# Varying a minibinder against a transglutaminase-like domain-containing protein

The target is a transglutaminase-like domain-containing protein.

Target sequence: MNPIRDKNFSSSGQPSASVSNGMKRLSRPQSGLTSSEYTQLAALTTPVKIQDFLDTLPMNWEKRGDTHMSPRRVLRESKAHCIEGALLAAAALWLAGERPLIMNISPRLGRGDDDHVVALYKRGGYWGAISKTNHASIRFRDPVYRTLRELALSYFHEWFINSTGEKVLECYSRPLDLRRFGAGWLTAEKDLWEVADVLSEREHYFLVPKRNWRYVRPADPMELKAGRLIEWPKSHPRT

Starting binder: MKEFIERLLKMSTKEAIKELEKEGITPEQFKELVLEYIEEAYPNKDISDQDEYKLLKFVKKYARYVKKNGLNR

Predicted complex (target, then binder):
């Protein structure tokens, strides 16, 4: 009978796993990180510490195309854009004994805006997010969201096209647990395009019924002023 | 080319991009093919949000691939 895995009753009230999948700490040997790299990431023991560290990094401004740097490369290069920051945050969470989860948040396609990637964490059953961005909006989320839909919606009113005021936040993805890639993504020298592709191909959940887009109010003049609080490099032709 | 788009949808993104490249389809041509596919496959405009997102995201990924890899040099 019991090639059926014993049909135990743990699935009805508790996970049947005797060990929670996100609770084991990743050791330095398992990570492949050097002692220095491991010490730096392991020192980031809380979401707030992780966010504060990311806030010290310059934004990764790229001329020839996007990079998708591993946490090793981010530490070495001392810069990150949103997915690179999310990967570093997820690495620090993993070292702290939490699952390394990232999530895609996407605007309406074809509106001249790009996706944003965050790292997810939970406290007391509530979701929060760690976010690398140069905008004053779309930043760290405290763990006050019962569901990922609530978390994603918390970005909605601040996510608009600066030139027109058009609000564009459309959907968020099913979380991606980076453990599916082993530990090699922590130390990779090649850009992690496969991680980005897998993330973008995950199921996305839509926030606004199609028929309601016609009712969405554009950002008003005060909101537009707030949206212009953006950290630019000196050479960027924003202004 | 409904059958062509449906074959691409059964492939991984990487495989589908290579198929598009092999066929010599430009990003602009692919966008038109996808829009035509949507109109043909969903004449009542009843495509789900997820299916439409997947198709349009695919168009965007291919355009970025072509730009990054210099196929139009």
């Amino acid at each position: 009978m019991n090639p059926i895995r014993d049909k135990n009753f743990s699935s009805s009230g508790q996970p049947s796993a005797s060990v929670s999948n996100g609770m084991k700490r990743l050791s330095r040997p398992q990570s492949g990180l050097t002692s220095s790299e491991y010490t730096q990431l392991a020192a980031l023991t809380t979401p707030v510490k992780i966010q504060d560290f990311l806030d010290t990094l310059p934004m990764n401004w790229e001329k020839r195309g996007d990079t998708h740097m591993s946490p090793r490369r981010v530490l070495r290069e001392s810069k990150a854009h949103c997915i690179e920051g999310a990967l570093l945050a997820a690495a620090a969470l993993w070292l702290a004994g939490e699952r390394p989860l990232i999530m895609n948040i996407s605007p309406r396609l074809g509106r001249g805006d790009d996706d944003h990637v965050v790292a997810l964490y939970k406290r007391g059953g509530y979701w929060g997010a760690i976010s690398k961005t140069n905008h004053a909006s779309i930043r760290f989320r405290d763990p006050v969201y019962r569901t990922l839909r609530e978390l994603a919606l918390s970005y909605f009113h601040e996510w608009f096209i600066n030139s027109t005021g058009e609000k564009v936040l459309e959907c968020y993805s099913r979380p991606l647990d980076l453990r599916r890639f082993g530990a090699g993504w922590l130390t990779a020298e090649k850009d992690l395009w496969e991680v980005a592709d897998v993330l973008s191909e995950r199921e996305h959940y839509f926030l606004v019924p199609k028929r309601n887009w016609r009712y969405v109010r554009p950002a008003d003049p005060m909101e537009l002023k707030a949206g212009r609080l953006i950290e630019w490099p000196k050479s960027h032709p924003r202004t | 080319m409904k059958e062509f788009i449906e074959r691409l949808l059964k492939m991984s993104t990487k495989e589908a991009i290579k198929e598009l490249e092999k066929e010599g389809i430009t990003p602009e041509q692919f966008k038109e093919l996808v829009l035509e596919y949507i109109e043909e496959a969903y004449p009542n405009k009843d495509i789900s949000d997820q299916d439409e997102y997947k198709l349009l995201k695919f168009v965007k990924k291919y355009a970025r691939y072509v730009k990054k890899n210099g196929l139009n040099r």

All structures and binding effects described here are predicted by computer, and none has been measured.

## 1. Arg64Asn/Lys68Ile

Does the binder need Arg64's salt bridge to target Asp66 and Lys68's packing against target Trp193?

Predicted affinity is essentially unchanged, so the starting design remains the current lead. Asn64 finds no lasting partner, while Ile68 rests against target Asp66, perhaps offsetting the losses.

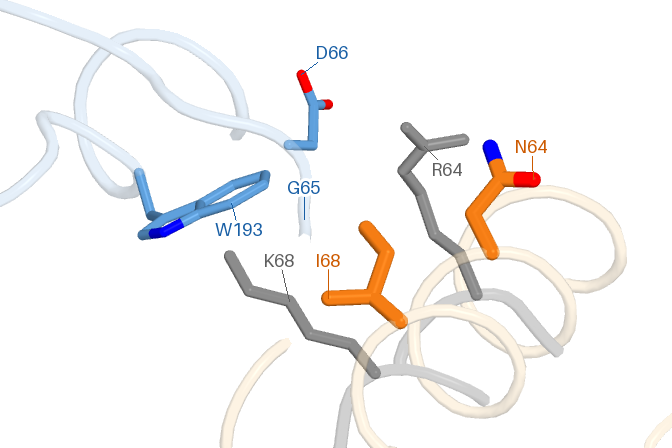
Arg64Asn/Lys68Ile, with old side chains gray, new ones orange, and target Gly65, Asp66 and Trp193 blue. The close-ups each come from a single predicted structure, whose polar contacts are dashed; the discussion ignores those that don't recur across predictions.

## 2. Asp49Met/Tyr53Val

Binder Asp49 pairs with target Lys210, while Tyr53 hydrogen-bonds to target Ser106 and touches Leu109, Cys171, His204 and Phe206. How do two nonpolar replacements fare?

The variant is far inferior by the score and cannot be placed reliably. Methionine removes a charge, and valine is probably too short to fill the ring's space.

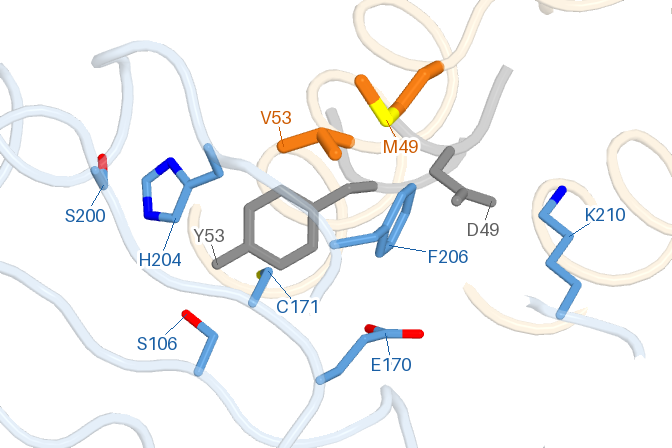
Asp49Met/Tyr53Val near target Ser106, His204, Phe206 and Lys210.

## 3. Glu52His/Lys68Arg/Arg73Met

What comes of replacing binder Glu52, paired with target Lys210, binder Lys68, against target Trp193, and the unengaged Arg73?

Predicted affinity rises, making this the current lead. His52 and Met73 have no stable contacts, but binder Arg68 and Arg64 both lie against target Trp193. Arginine's flat guanidinium group suits aromatic rings, a plausible explanation, although no replacement is tested alone.

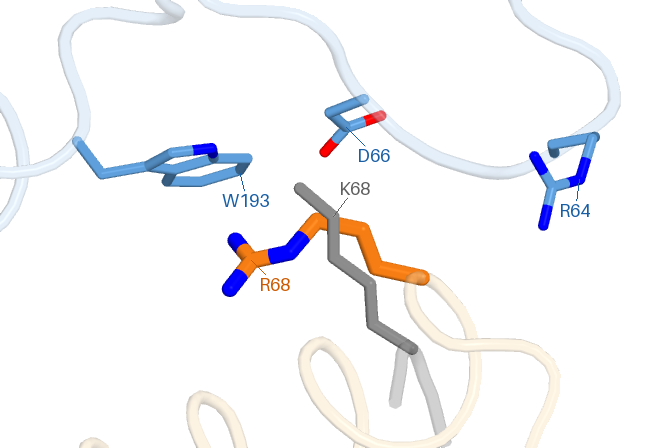
Lys68Arg beside the target's Arg64, Asp66 and Trp193.

## 4. Gln50Phe/Arg64His

Binder Gln50 touches target Phe206 and hydrogen-bonds to the His204 backbone, while binder Arg64 meets target Trp193. What if both become aromatic?

Predicted affinity falls sharply. His64 keeps target Trp193 and hydrogen-bonds to Asp197, but Phe50 disengages, and binder Tyr53 and Lys57 lose their packing with target Phe206 and Ser200. Those losses may outweigh the new bond.

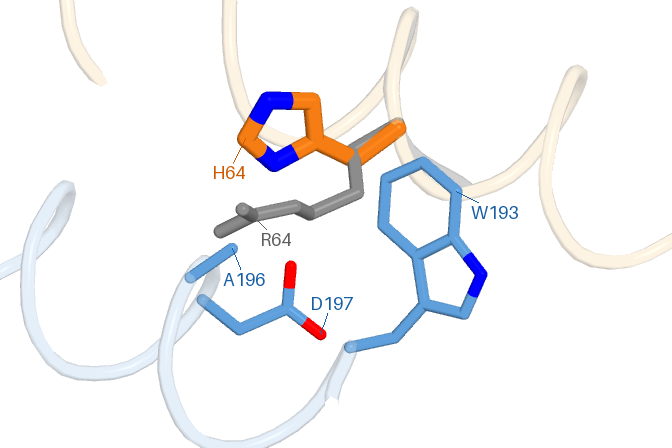
Arg64His near target Trp193, Ala196 and Asp197, with the old binder overlaid on the new pose.

## 5. Gln50Glu/Arg68Tyr/Met73Arg

How does the binder respond to changing Gln50, at target His204 and Phe206, along with its Arg68, at target Trp193, and its free Met73?

By the score it is greatly inferior. No dependable pose emerges, so contacts cannot show which replacement is responsible.

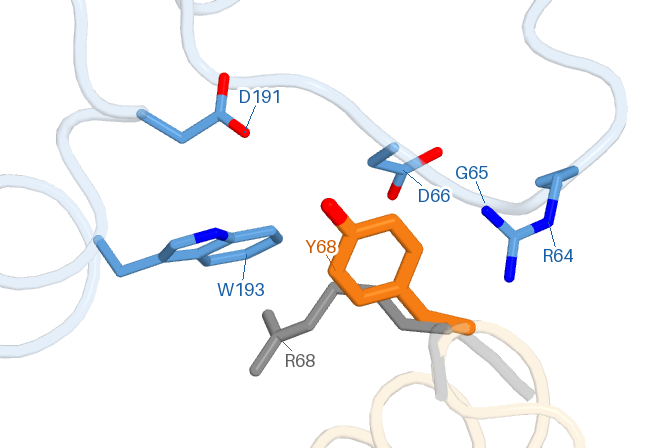
Arg68Tyr overlaid on the earlier pose, near target Asp66, Asp191 and Trp193.

## 6. Lys45Val

Binder loop residue Lys45 only grazes target Lys210. Does valine make a difference?

Predicted affinity holds about level, and the current lead stays. Val45 brushes target Arg211, and the binder repositions, bringing its Lys31, Val34 and Leu35 onto target Leu109. This packing may balance the hydrogen bonds lost by binder Thr13, Ile47 and Gln50.

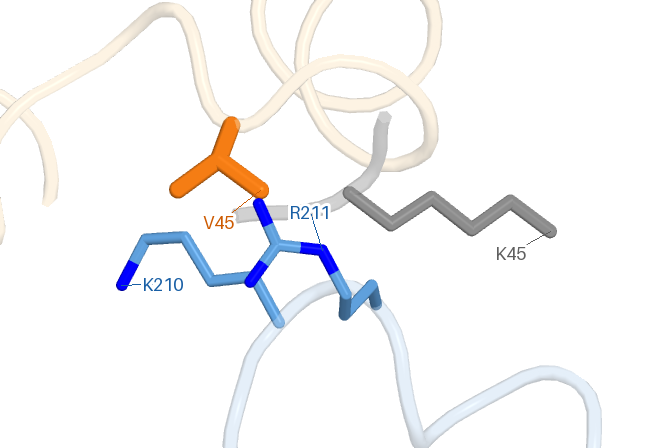
Lys45Val near target Lys210 and Arg211, with the old binder overlaid on the new pose.

## 7. Ile47Phe/Leu56Phe/Lys60Gln

In the binder, Ile47's backbone hydrogen-bonds to target Lys210, Leu56 meets target Leu109, and Lys60 pairs with target Asp114. What do two rings and an amide bring?

A steep fall in predicted affinity follows, and the binder's placement becomes uncertain. Added bulk or the missing positive charge could be the cause.

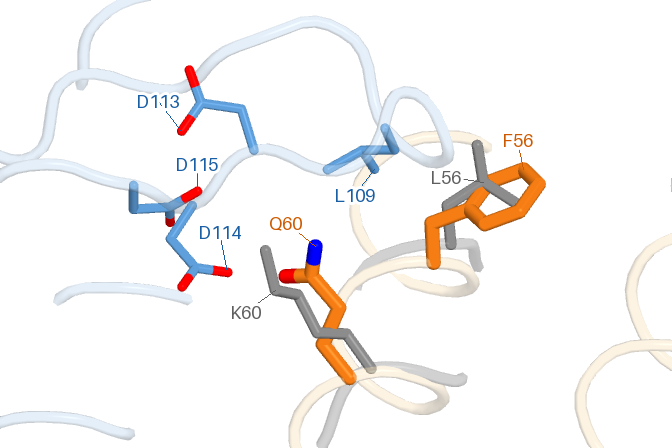
Leu56Phe/Lys60Gln beside target Leu109, Asp114 and Asp115.

## 8. Lys61Asn

Binder Lys61 hydrogen-bonds to target Ser200 and forms a salt bridge with Glu201. How does a shorter, neutral side chain compare?

It is far superior by the score, and the variant becomes the current lead. Asn61 hydrogen-bonds to both partners. The pose moves, setting binder Lys31, Val34 and Leu35 against target Leu109 while giving up hydrogen bonds to target Lys210, Ser106 and the His204 backbone. Similar packing brings no net gain in variant 6, so the compact amide's fit probably matters too.

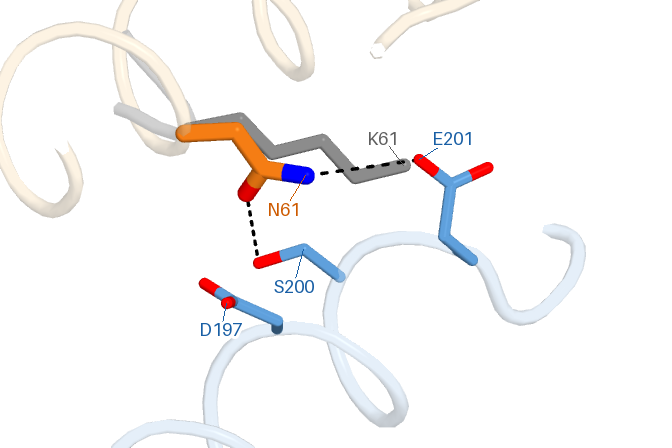
Lys61Asn near target Asp197, Ser200 and Glu201, with the old binder overlaid on the new pose.

## 9. Leu35Phe/Asn61Thr

What happens when binder Leu35, on target Leu109, grows, and binder Asn61, bonded to target Ser200 and Glu201, becomes threonine?

Predicted affinity falls heavily. Phe35 covers target Leu109 and Gly110, but Thr61 scarcely reaches target Ser200, and binder Lys57 loses its salt bridge to target Glu201. Threonine likely cannot reproduce the amide's hydrogen bonds.

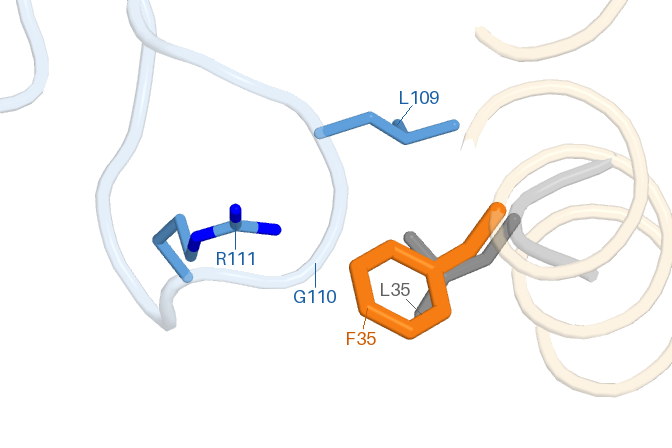
Leu35Phe beside target Leu109, Gly110 and Arg111.

## 10. Lys31Glu/Tyr53Trp/Arg68Glu

Binder Lys31 touches target Leu109, Tyr53 sits among target Cys171, Ser200, His204 and Phe206, and Arg68 engages target Trp193 and Asp197. Do two acids and a larger ring suit these sites?

The variant is inferior by the score. Glu31 and Trp53 preserve the old contacts, but Glu68 only skims target Trp193 and loses the Asp197 salt bridge, while binder Asn61 loses both hydrogen bonds. Reversing a charge beside an acidic surface may contribute.

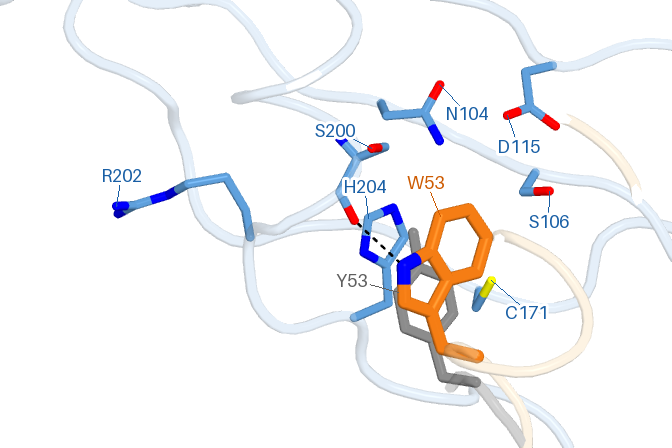
Tyr53Trp among target Ser106, Cys171, Ser200 and His204.

## 11. Leu56Trp/Arg64His/Arg68Tyr

Can aromatics replace binder Leu56, on target Leu109, and the two arginines that contact target Trp193 and pair with Asp197?

Predicted affinity falls a long way. Trp56 reaches target Leu109 and Gly110, and His64 and Tyr68 keep target Trp193, but both salt bridges disappear. The binder also moves, lifting its residues 31, 34 and 35 off target Leu109. Ring contacts apparently cannot make up for these losses.

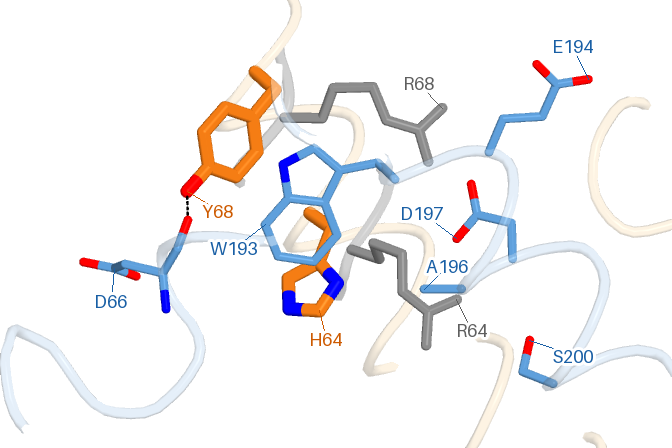
Arg64His/Arg68Tyr near target Asp66, Trp193 and Asp197.

## 12. Lys60Glu/Arg64Glu

Binder Lys60 and Arg64 form salt bridges with target Asp115 and Asp197, respectively. What does reversing both charges do?

The result is much inferior by the score. Both bridges vanish, Glu64 sits near target Asp66, and a changed pose takes binder residues 31, 34 and 35 off target Leu109. Repulsion from the target's acids is a likely cause.

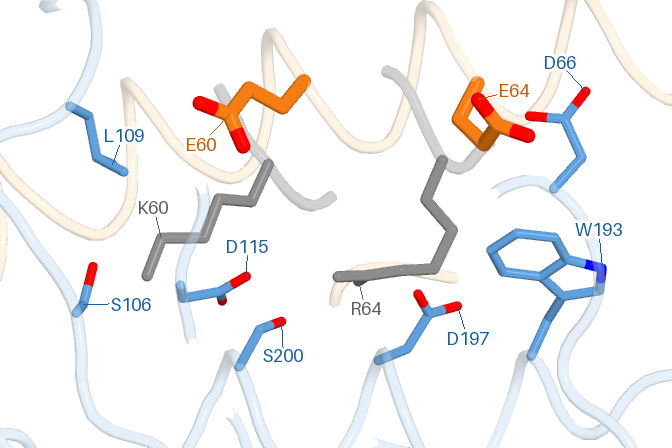
Lys60Glu/Arg64Glu near target Asp66, Asp115, Trp193 and Asp197.

## 13. Tyr53Leu/Lys57Pro

Binder Tyr53 hydrogen-bonds to target His204 and the Ser200 backbone and touches Cys171 and Phe206, while Lys57 lies along target Ser200 and pairs with Glu201. How do leucine and proline fare in this helix?

Predicted affinity rises, and both replacements enter the current lead. Leu53 nestles against target His204 and Phe206, Pro57 against target Ser200 and Glu201. Binder Asn61 trades its hydrogen bond to target Ser200 for one to the Asp197 backbone. Proline often disrupts helices, but this smaller pair may allow closer seating.

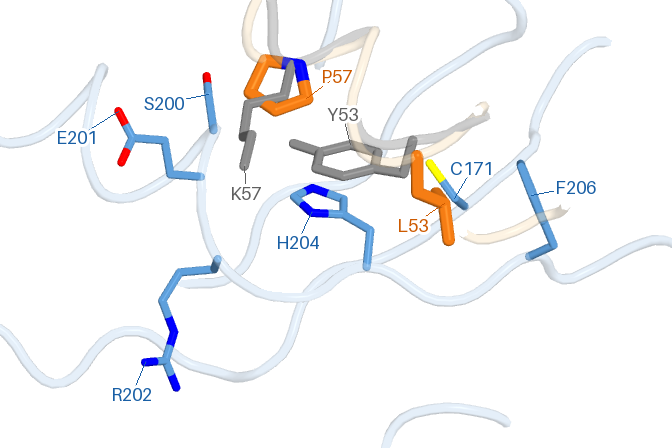
Tyr53Leu/Lys57Pro beside target Ser200, Glu201, His204 and Phe206.

## 14. Glu39Thr/Leu53Arg/Asn61Lys

Binder Glu39 pairs with target Arg111, Leu53 meets target His204 and Phe206, and Asn61 hydrogen-bonds to target Asp197 and Glu201. What if this face becomes more positive?

The variant is far inferior by the score. Lys61 pairs with target Glu201, but Thr39 disengages and Arg53 retains only target Phe206. The new salt bridge seemingly cannot repay the lost bonds and packing.

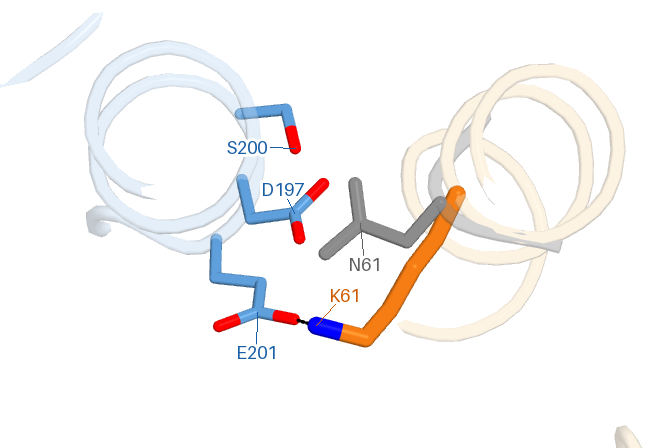
Asn61Lys beside target Asp197, Ser200 and Glu201.

## 15. Glu39Tyr/His52Leu/Arg68Ile

Binder Glu39, His52 and Arg68 make polar links to target Arg111, Lys210 and Asp197, respectively. How do more hydrophobic side chains compare?

Predicted affinity falls steeply, leaving no trustworthy pose. Losing two salt bridges and a hydrogen bond is a possible reason.

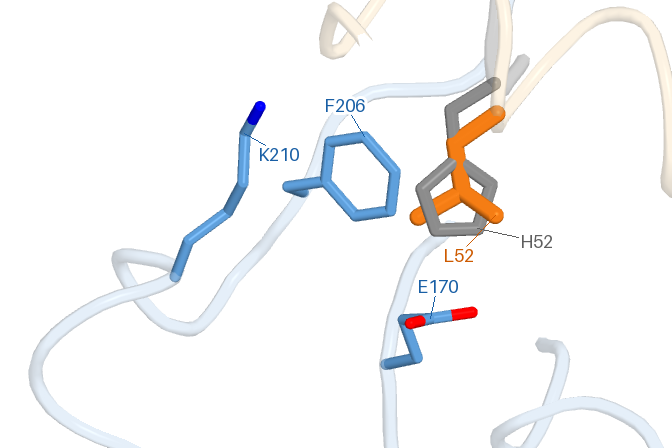
His52Leu near target Glu170, Phe206 and Lys210.

## 16. Glu39Ile/Leu53Lys/Leu56Tyr

What follows from changing the binder's Glu39 at target Arg111, its Leu53 at target His204 and Phe206, and its Leu56 at target Leu109?

By the score, the variant is greatly inferior. In a shifted pose, Tyr56 hydrogen-bonds to target Asn104 and Asp115, but Ile39 and Lys53 lack steady partners, and binder Lys31 and Leu35 leave target Leu109. Lost hydrophobic packing probably contributes.

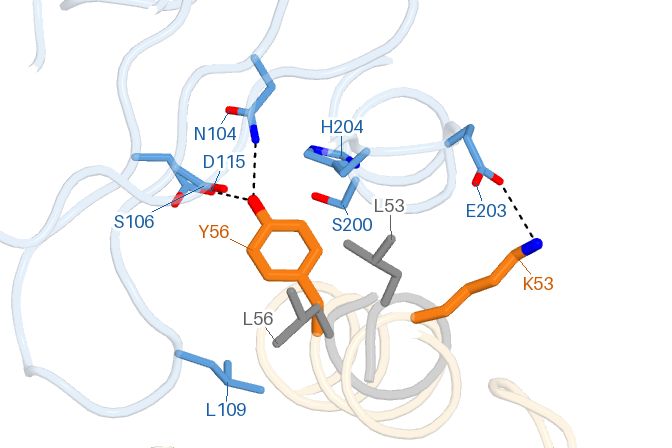
Leu53Lys/Leu56Tyr near target Asn104, Leu109, Asp115 and His204.

## What the predictions favor

The best design is variant 13, far superior to the start by the score, carrying Glu52His/Tyr53Leu/Lys57Pro/Lys61Asn/Lys68Arg/Arg73Met.

Its sequence: MKEFIERLLKMSTKEAIKELEKEGITPEQFKELVLEYIEEAYPNKDISDQDHLKLLPFVKNYARYVKRNGLNM

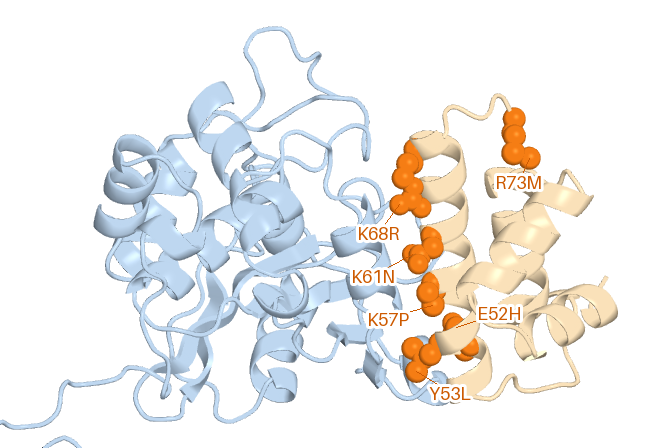
The final complex, with the target pale blue, the binder pale orange, and side chains changed from the start as orange spheres.

The predictions favor a compact amide at binder position 61, hydrogen-bonding to the target helix at Asp197 and Glu201. This is the only gain traced to a single replacement. They also favor medium-sized hydrophobic residues: binder Val34, Leu35, Leu56 and Val59 around target Leu109, and binder Leu53, introduced with Pro57, against target His204 and Phe206.

Around this packing, the modelled interface matches charges. Binder Lys60 and Lys67 face target Asp115 and Asp66, binder Arg64 and Arg68 cover target Trp193 while pairing with Asp197, and binder Glu39 and Asp49 meet target Arg111 and Lys210.

The predictions disfavor acids at binder positions 60, 64 and 68, valine or a positive charge at 53, aromatic rings at 56, and threonine or lysine at 61. Most of these warnings come from combined replacements, so the cost of each alone remains uncertain.